Mutating a minibinder against a DUF3168 domain-containing protein

Our target is a DUF3168 domain-containing protein, or one domain of it: MKIKDIRAALTALVREIAPRAPVVKTDARKPVPRPSFRIDVLPVGGGAACGGAREREVDVDIWYYPKDTDHPRDECDAVADKLLAALDGGFEAGGIWLPLDEDASCDTSQDVLACQFSVSWVETAAEEGEPMEELIYNGEELTT

We start from this 90-residue minibinder: QLRLRIGDELEARFSDGSARIVRLSRDPDDPDIVVIEVTLPDGTVLERLGNPARDVARLRNNIIAGLAPDKRNYRELERRYPWVFANVGQ

In silico complex, binder last:
């Protein structure tokens, strides 16, 4: 799993919810085109996990800059609804399912959409191993 | 939906006949710490790790790492039972 895998997955996700809004790169020197998304992925601290694995974590900021200058908040609210629905339960990146560490926080009060969340995963040495056949919770087999 | 709580036990059984057991308990000296204990079916303790109870994502990740070591396809566990690890520890 690489930062680029997360960015690519989120780029595809926002293209599905608002296909007319390009994802733009961060450039503080230029005006932001409208409509557009900006996706900031920031690696944060990780640490040792059980079994010699390592935990990795990233913080994500998704910004949406609305086209509508008359009712920008209404446009942002609509995009927020779609974005929160698309992120529900998590997303796949780099062949791994990433649940959000907690619910995403979306704010549309500043006439732009600012959506924030974190994801984390464990890094292991191998993708392959003996398949899990059963998971038992307090003596009872879990159903799918 | 199933949510993991202090006192819960998970056992993963694998196709080679091996198993790992993860138990959650409260640190007796610090109520804000959850202890994650990884054992084999014969009772052998492989690892004990303290984790802040409020760090739910770290709890989830440590439980997964304890149940599914790097050769045991932990991604399959997360794909199959994503709801098991939601809201671990309150």
């Amino acid at each position: 799993m690489k930062i680029k895998d997360i960015r690519a997955a989120l780029t595809a996700l926002v293209r599905e919810i608002a296909p007319r809004a390009p994802v733009v790169k961060t450039d503080a020197r230029k005006p932001v085109p409208r409509p557009s998304f900006r996706i900031d992925v920031l690696p944060v601290g990780g640490g040792a996990a059980c079994g010699g694995a390592r935990e990795r974590e990233v913080d994500v900021d998704i910004w949406y800059y609305p086209k509508d200058t008359d009712h920008p908040r209404d446009e942002c609210d609509a995009v927020a609804d779609k974005l929160l629905a698309a992120l529900d339960g998590g997303f796949e990146a780099g062949g791994i399912w990433l649940p959000l560490d907690e619910d995403a926080s979306c704010d549309t009060s500043q006439d732009v959409l600012a959506c924030q969340f974190s994801v984390s995963w464990v890094e292991t040495a191998a993708e392959e191993g003996e398949p899990m056949e059963e998971l038992i919770y307090n003596g009872e087999e879990l159903t799918t | 939906q199933l949510r993991l709580r202090i006192g819960d036990e998970l056992e993963a059984r694998f196709s080679d006949g091996s198993a790992r057991i993860v138990r959650l308990s409260r640190d007796p000296d610090d109520p804000d710490i959850v202890v994650i204990e990884v054992t084999l079916p014969d009772g052998t303790v492989l690892e004990r790790l303290g984790n802040p109870a409020r760090d739910v994502a770290r709890l989830r990740n440590n439980i997964i790492a304890g149940l599914a070591p790097d050769k045991r396809n932990y991604r399959e566990l997360e794909r199959r039972y994503p709801w098991v690890f939601a809201n671990v520890g309150q």

At the site, the binder's first strand pairs with the target's Glu133 to Asn138, just past an acidic loop. The target's Met132, Leu135 and Tyr137 offer nonpolar surface. The binder's fourth strand and first helix meet target Cys50, while its second helix reaches target Val122 and Thr124.

Every structure and outcome here is computed, with nothing measured in the lab. Each step mutates the running best at three positions, so individual contributions can only be inferred.

1. In the Asn51Leu, Asp70Asn, Lys71Glu variant, the predicted interaction with the target is strengthened, making this the running best. Asp70 only grazes the target's acidic loop, whereas neutral Asn70 rests against its Ala126 and Glu128, perhaps with less repulsion. Unlike the unengaged Lys71, Glu71 hydrogen-bonds to target Thr124 and pairs backbones with Ala126, despite its negative charge. Position 51 makes no lasting contact either way.

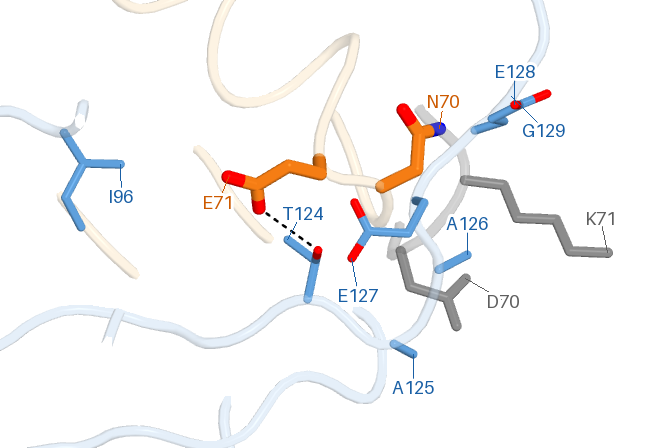
Asp70Asn and Lys71Glu beside target Thr124 to Gly129, with old side chains gray, new ones orange and target residues blue. Here and below, any dashes link polar atoms that lie close in one sampled model; a bond that most other predictions lack is treated as absent in the text.

2. The Leu10Met, Arg80His and Tyr81His mutations reduce predicted affinity, and we drop them. Met10 keeps target Leu135 but loses Tyr137. His80 gives up arginine's hydrogen bonds to the target backbone at Met132 and Glu133, and neither histidine covers Met132. The shorter side chains may lack the reach.

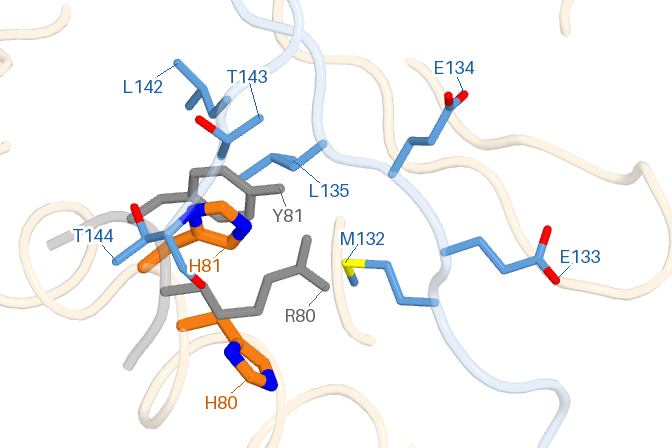
Arg80His and Tyr81His near target Met132, Leu135 and Thr144.

3. With Phe14Tyr, Asn70Asp and Tyr74Asn, the binder is predicted to be far looser than the running best, which stays. Tyr74 lies against target Val122 and Thr124, while Asn74 hardly reaches Val122. Tyr14 loses target Pro131, and Asp70 puts a negative charge back beside target Glu128. Lost packing and repulsion could both matter.

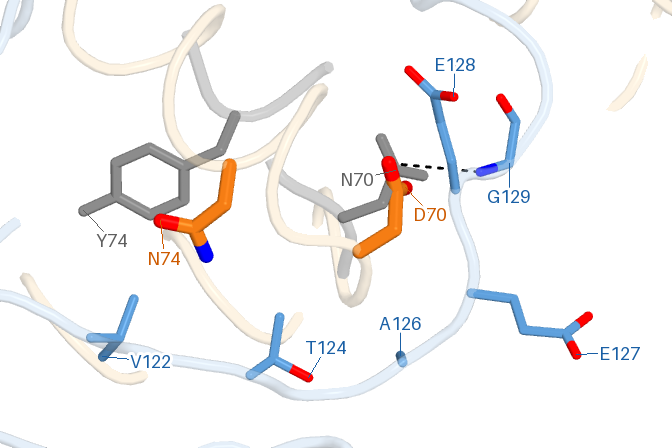
Asn70Asp and Tyr74Asn near target Val122, Thr124 and Glu128.

4. Following Glu11Asp, Ser15Trp and Pro69His, we expect the target to be bound far worse, so none is kept. No reliable pose emerges. In the running best, Glu11 pairs with target Ile136, Ser15 hydrogen-bonds to target Glu130, and Pro69 touches target Gly51. Aspartate favors strands less, and tryptophan may crowd the end of the pairing.

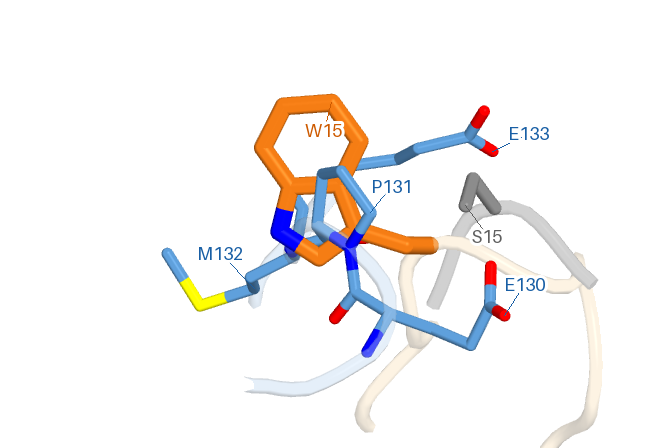
Ser15Trp overlaid on the earlier pose, near target Glu130 to Glu133.

5. Per the model, Leu10Ile, Glu47Ala and Leu49Gln probably lower affinity sharply, and we set them aside. The variant cannot be placed with confidence. Beforehand, Leu10 spans target Leu135 and Tyr137, while Glu47 and Leu49 both touch target Cys50. Alanine also cannot supply glutamate's hydrogen bond to target Gly51, so two patches may suffer at once.

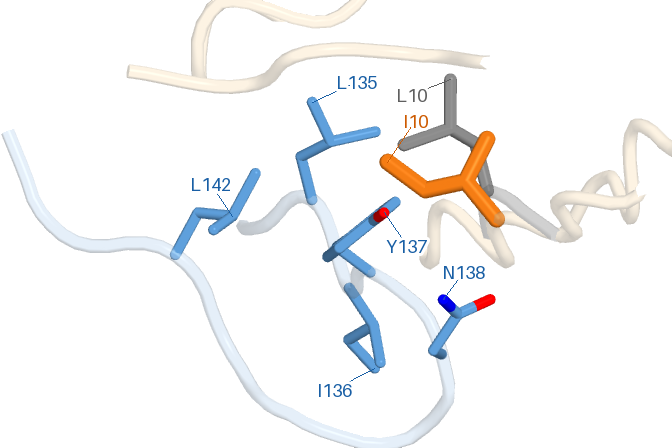
Leu10Ile overlaid on the earlier pose, near target Leu135 and Tyr137.

6. In silico, Asn70Leu, Tyr74Lys and Glu78Phe should lower affinity, leaving the running best unchanged. Phe78 gains packing against target Ile96 and Trp97, but Lys74 trades the ring's packing for a hydrogen bond to target Val122. Nonpolar Leu70 lies along the acidic loop, and binder Glu71 loses its pairing with target Ala126. The losses seem to outweigh the gain.

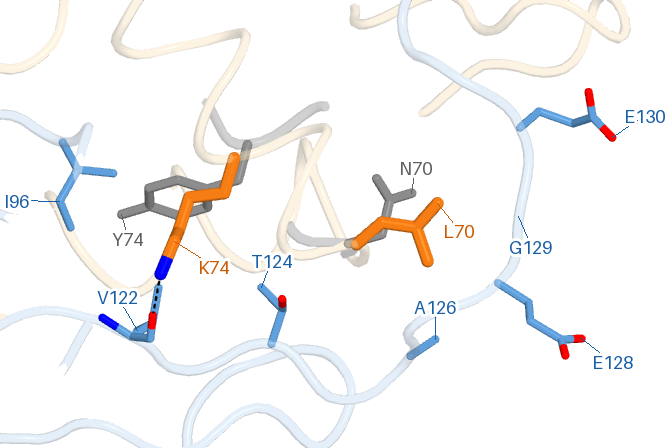
Asn70Leu and Tyr74Lys near target Val122, Ala126 and Glu128.

7. In the Arg3Tyr, Leu67Pro, Glu78Gln variant, the modelled interaction is greatly weakened, and we discard it. The original residues only brush target Tyr137, Leu135 and Trp97, respectively, and the new pose is uncertain, so contacts do not explain this. Proline may disrupt the binder's first helix.

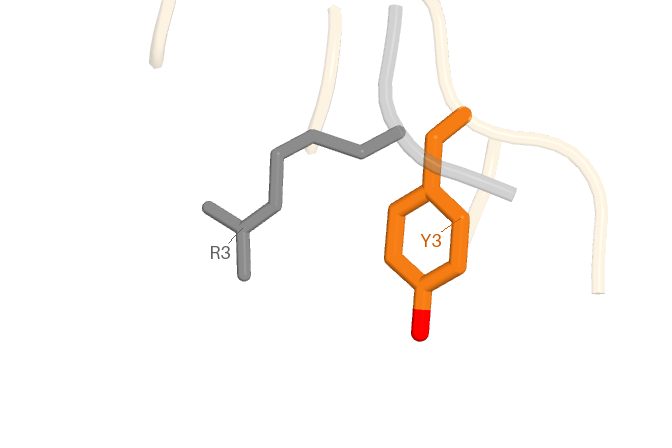
Arg3Tyr overlaid on the earlier pose, with no target residue close enough to draw.

8. The Arg75Asn, Tyr81Ile and Trp83Leu mutations reduce predicted affinity and are not carried forward. Tyr81 spans target Met132, Leu135, Leu142 and Thr144, but isoleucine retains only Leu135. Leu83 loses tryptophan's contact with target Thr143 and Thr144, while position 75 stays marginal. Broad rings seem to cover this surface better.

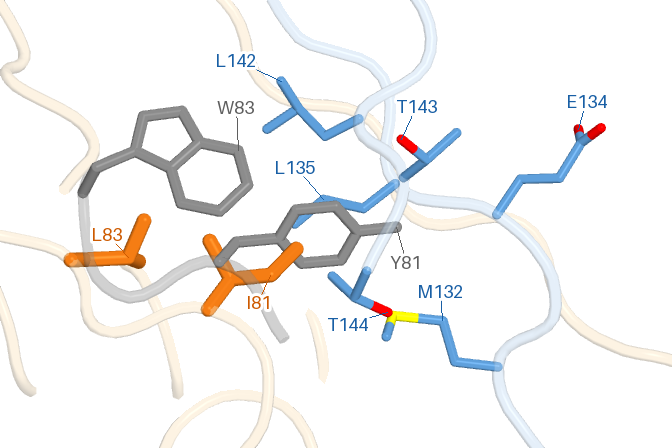
Tyr81Ile and Trp83Leu near target Leu135, Leu142 and Thr144.

9. With Leu49Lys, Arg75Leu and Gly89Leu, the binder is predicted to be tighter, and it becomes the running best. Leu49, on the fourth strand, simply touches target Cys50. Lysine keeps that contact, adds target Ala49, hydrogen-bonds to the Ala48 backbone and forms a salt bridge with Glu55. Its nonpolar stem and charged tip plausibly explain the gain, since positions 75 and 89 make little or no contact. Elsewhere, binder Ile36 now meets target Cys50, and binder Arg54 bridges to target Glu102.

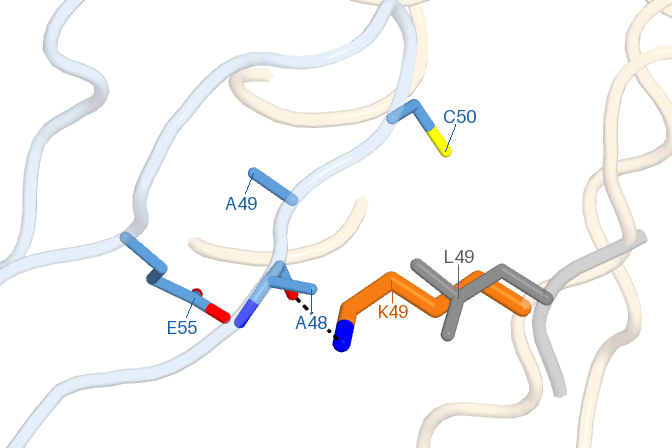
Leu49Lys near target Ala48, Ala49, Cys50 and Glu55.

10. Following Ser15Ala, Glu71Asp and Glu78Leu, we expect much poorer binding, so the running best stands. There is no dependable pose to inspect. Alanine lacks the hydroxyl that bonds to target Glu130, and leucine cannot replace glutamate's hydrogen bond to target Trp97. Shorter Asp71 might also unsettle the pairing with target Ala126.

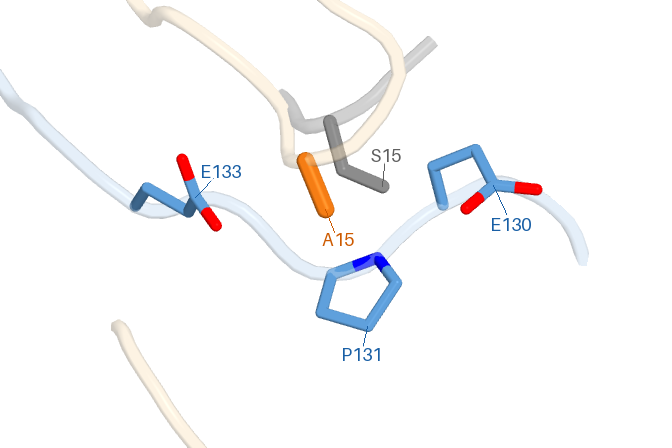
Ser15Ala near target Glu130, Pro131 and Glu133.

11. Per the model, Asp8Met, Leu10Val and Phe14Ile probably lower affinity greatly, and we drop them. The pose is unresolved, but all three sit in the pairing strand. Methionine cannot reproduce Asp8's hydrogen bonds to target Tyr137 and Asn138, and the smaller Val10 and Ile14 may cover target Leu135 and Met132 poorly.

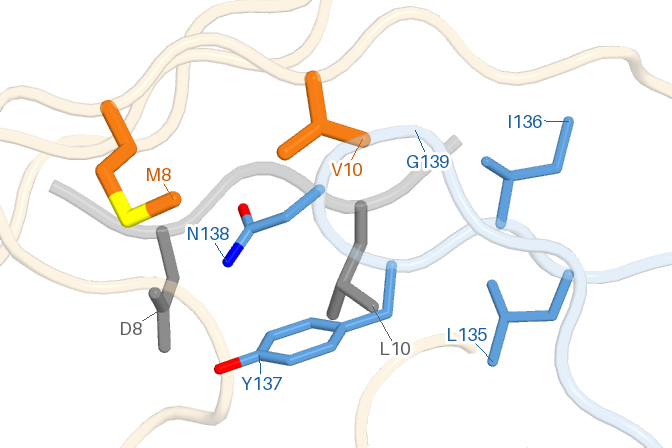
Asp8Met and Leu10Val overlaid on the earlier pose, near target Leu135 to Gly139.

12. In silico, Tyr74Gln, Leu77Met and Phe85Ala should lower affinity steeply, so none is retained. Gln74 holds target Val122 but loses Thr124, while Met77 preserves leucine's contacts with target Met132 and Leu135. Those changes look modest for such a drop. Phe85 scarcely meets the target but may support the binder's own fold.

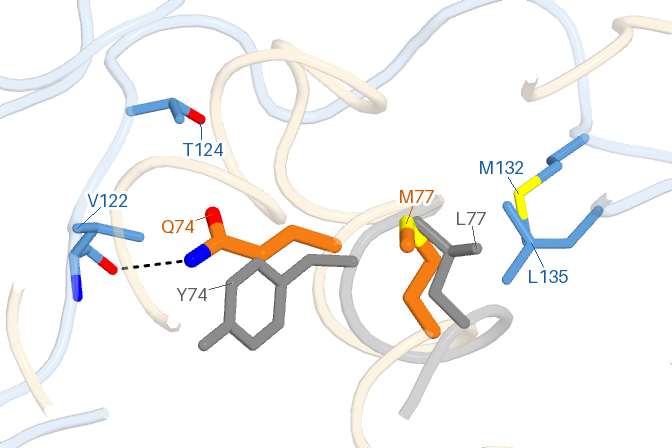
Tyr74Gln and Leu77Met near target Val122, Thr124, Met132 and Leu135.

13. In the Leu10Met, Glu76Phe, Tyr81Val variant, the predicted interaction is much weakened, and we leave it behind. Met10 again loses target Tyr137. Glu76 lies against target Pro131 and hydrogen-bonds to Met132, whereas Phe76 disengages. Val81 retains only target Thr144. Uncovering target Met132 may be especially costly.

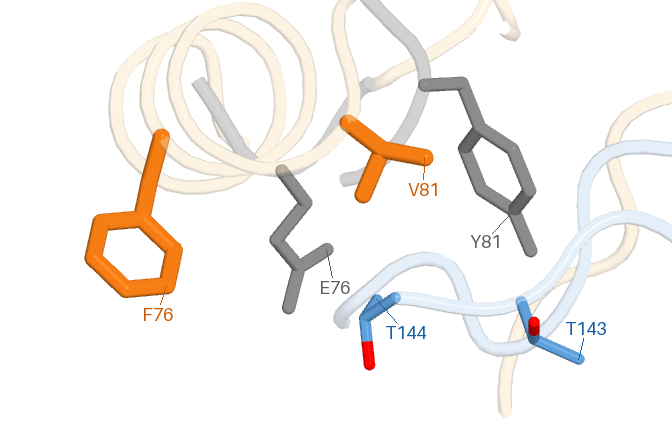
Glu76Phe and Tyr81Val, with the old binder overlaid on the new pose and target Thr143 and Thr144 drawn.

14. The Phe14His, Ser15Phe and Asn61Phe mutations greatly reduce computed affinity and are discarded. Without a trustworthy pose, we reason from the old contacts. Histidine is a more polar partner for target Met132, and bulky phenylalanines replace side chains that hydrogen-bond to target Glu130 and Ser120.

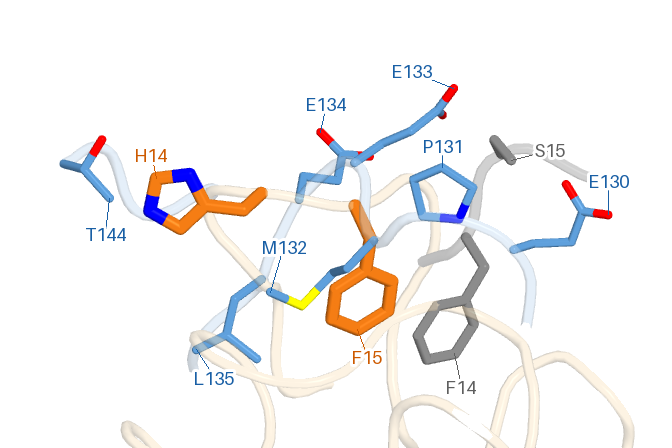
Phe14His and Ser15Phe overlaid on the earlier pose, near target Glu130 to Leu135.

15. With Glu47Phe, Arg60Leu and Asn62Tyr, the binder is predicted to be far looser, so we keep the running best. Its placement is uncertain. Beforehand, Arg60 is peripheral, but Glu47 hydrogen-bonds to target Gly51, and Asn62 to target Cys50 and Glu55. Large rings may not fit this polar network.

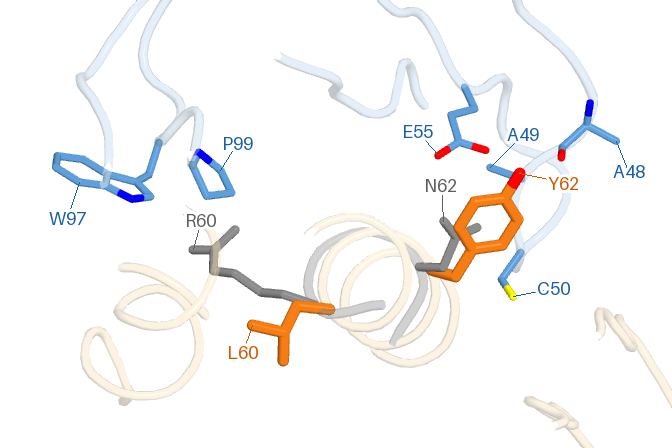
Arg60Leu and Asn62Tyr overlaid on the earlier pose, near target Cys50, Glu55 and Pro99.

16. Following Glu11Asp, Arg13Gln and Phe14Leu, we expect the target to be bound far worse, and none is adopted. No convincing pose appears. Glutamine lacks the charge for Arg13's salt bridge to target Glu134. Asp11 may weaken the strand beside target Ile136, and Leu14 offers target Met132 less surface.

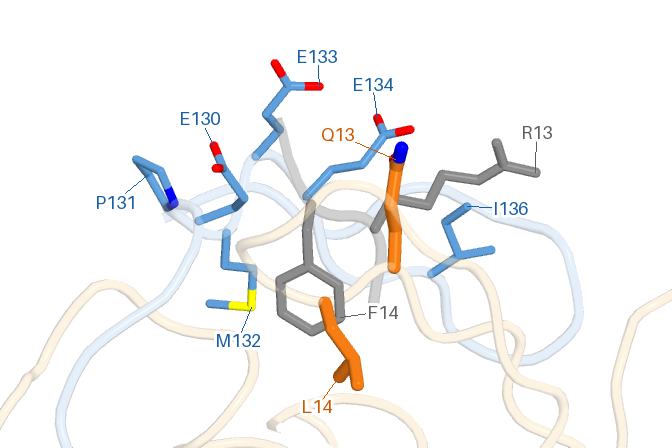
Arg13Gln and Phe14Leu overlaid on the earlier pose, near target Met132, Glu134 and Ile136.

The overall best combines Asn51Leu, Asp70Asn and Lys71Glu from step 1 with Leu49Lys, Arg75Leu and Gly89Leu from step 9. It has a confidently modelled interface and is predicted to bind far better than the start: QLRLRIGDELEARFSDGSARIVRLSRDPDDPDIVVIEVTLPDGTVLERKGLPARDVARLRNNIIAGLAPNERNYLELERRYPWVFANVLQ

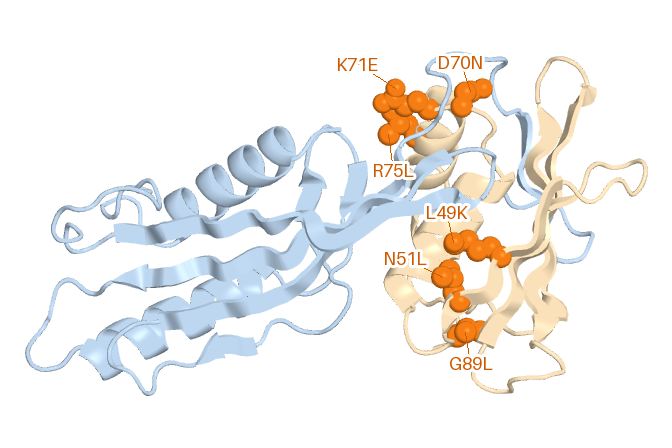
The final complex, with the target pale blue, the binder pale orange and the mutated side chains as orange spheres.

So what does this target want? The predictions favor an intact pairing strand, with nonpolar Leu10 and Phe14, positively charged Arg13, and small hydrogen-bonding Asp8 and Ser15 at its ends. Around target Cys50 and Glu55, they favor a long, positive side chain at binder position 49, alongside polar Glu47 and Asn62. By the acidic loop, they favor the binder's Asn70 and Glu71 together. Further along the binder, they favor broad rings at 74, 81 and 83, with Glu76 and Arg80 reaching the target backbone. Although no mutation is tested alone, the predictions argue against shrinking those rings, replacing hydrogen-bonding residues with bulky aromatics, or putting proline in the first helix.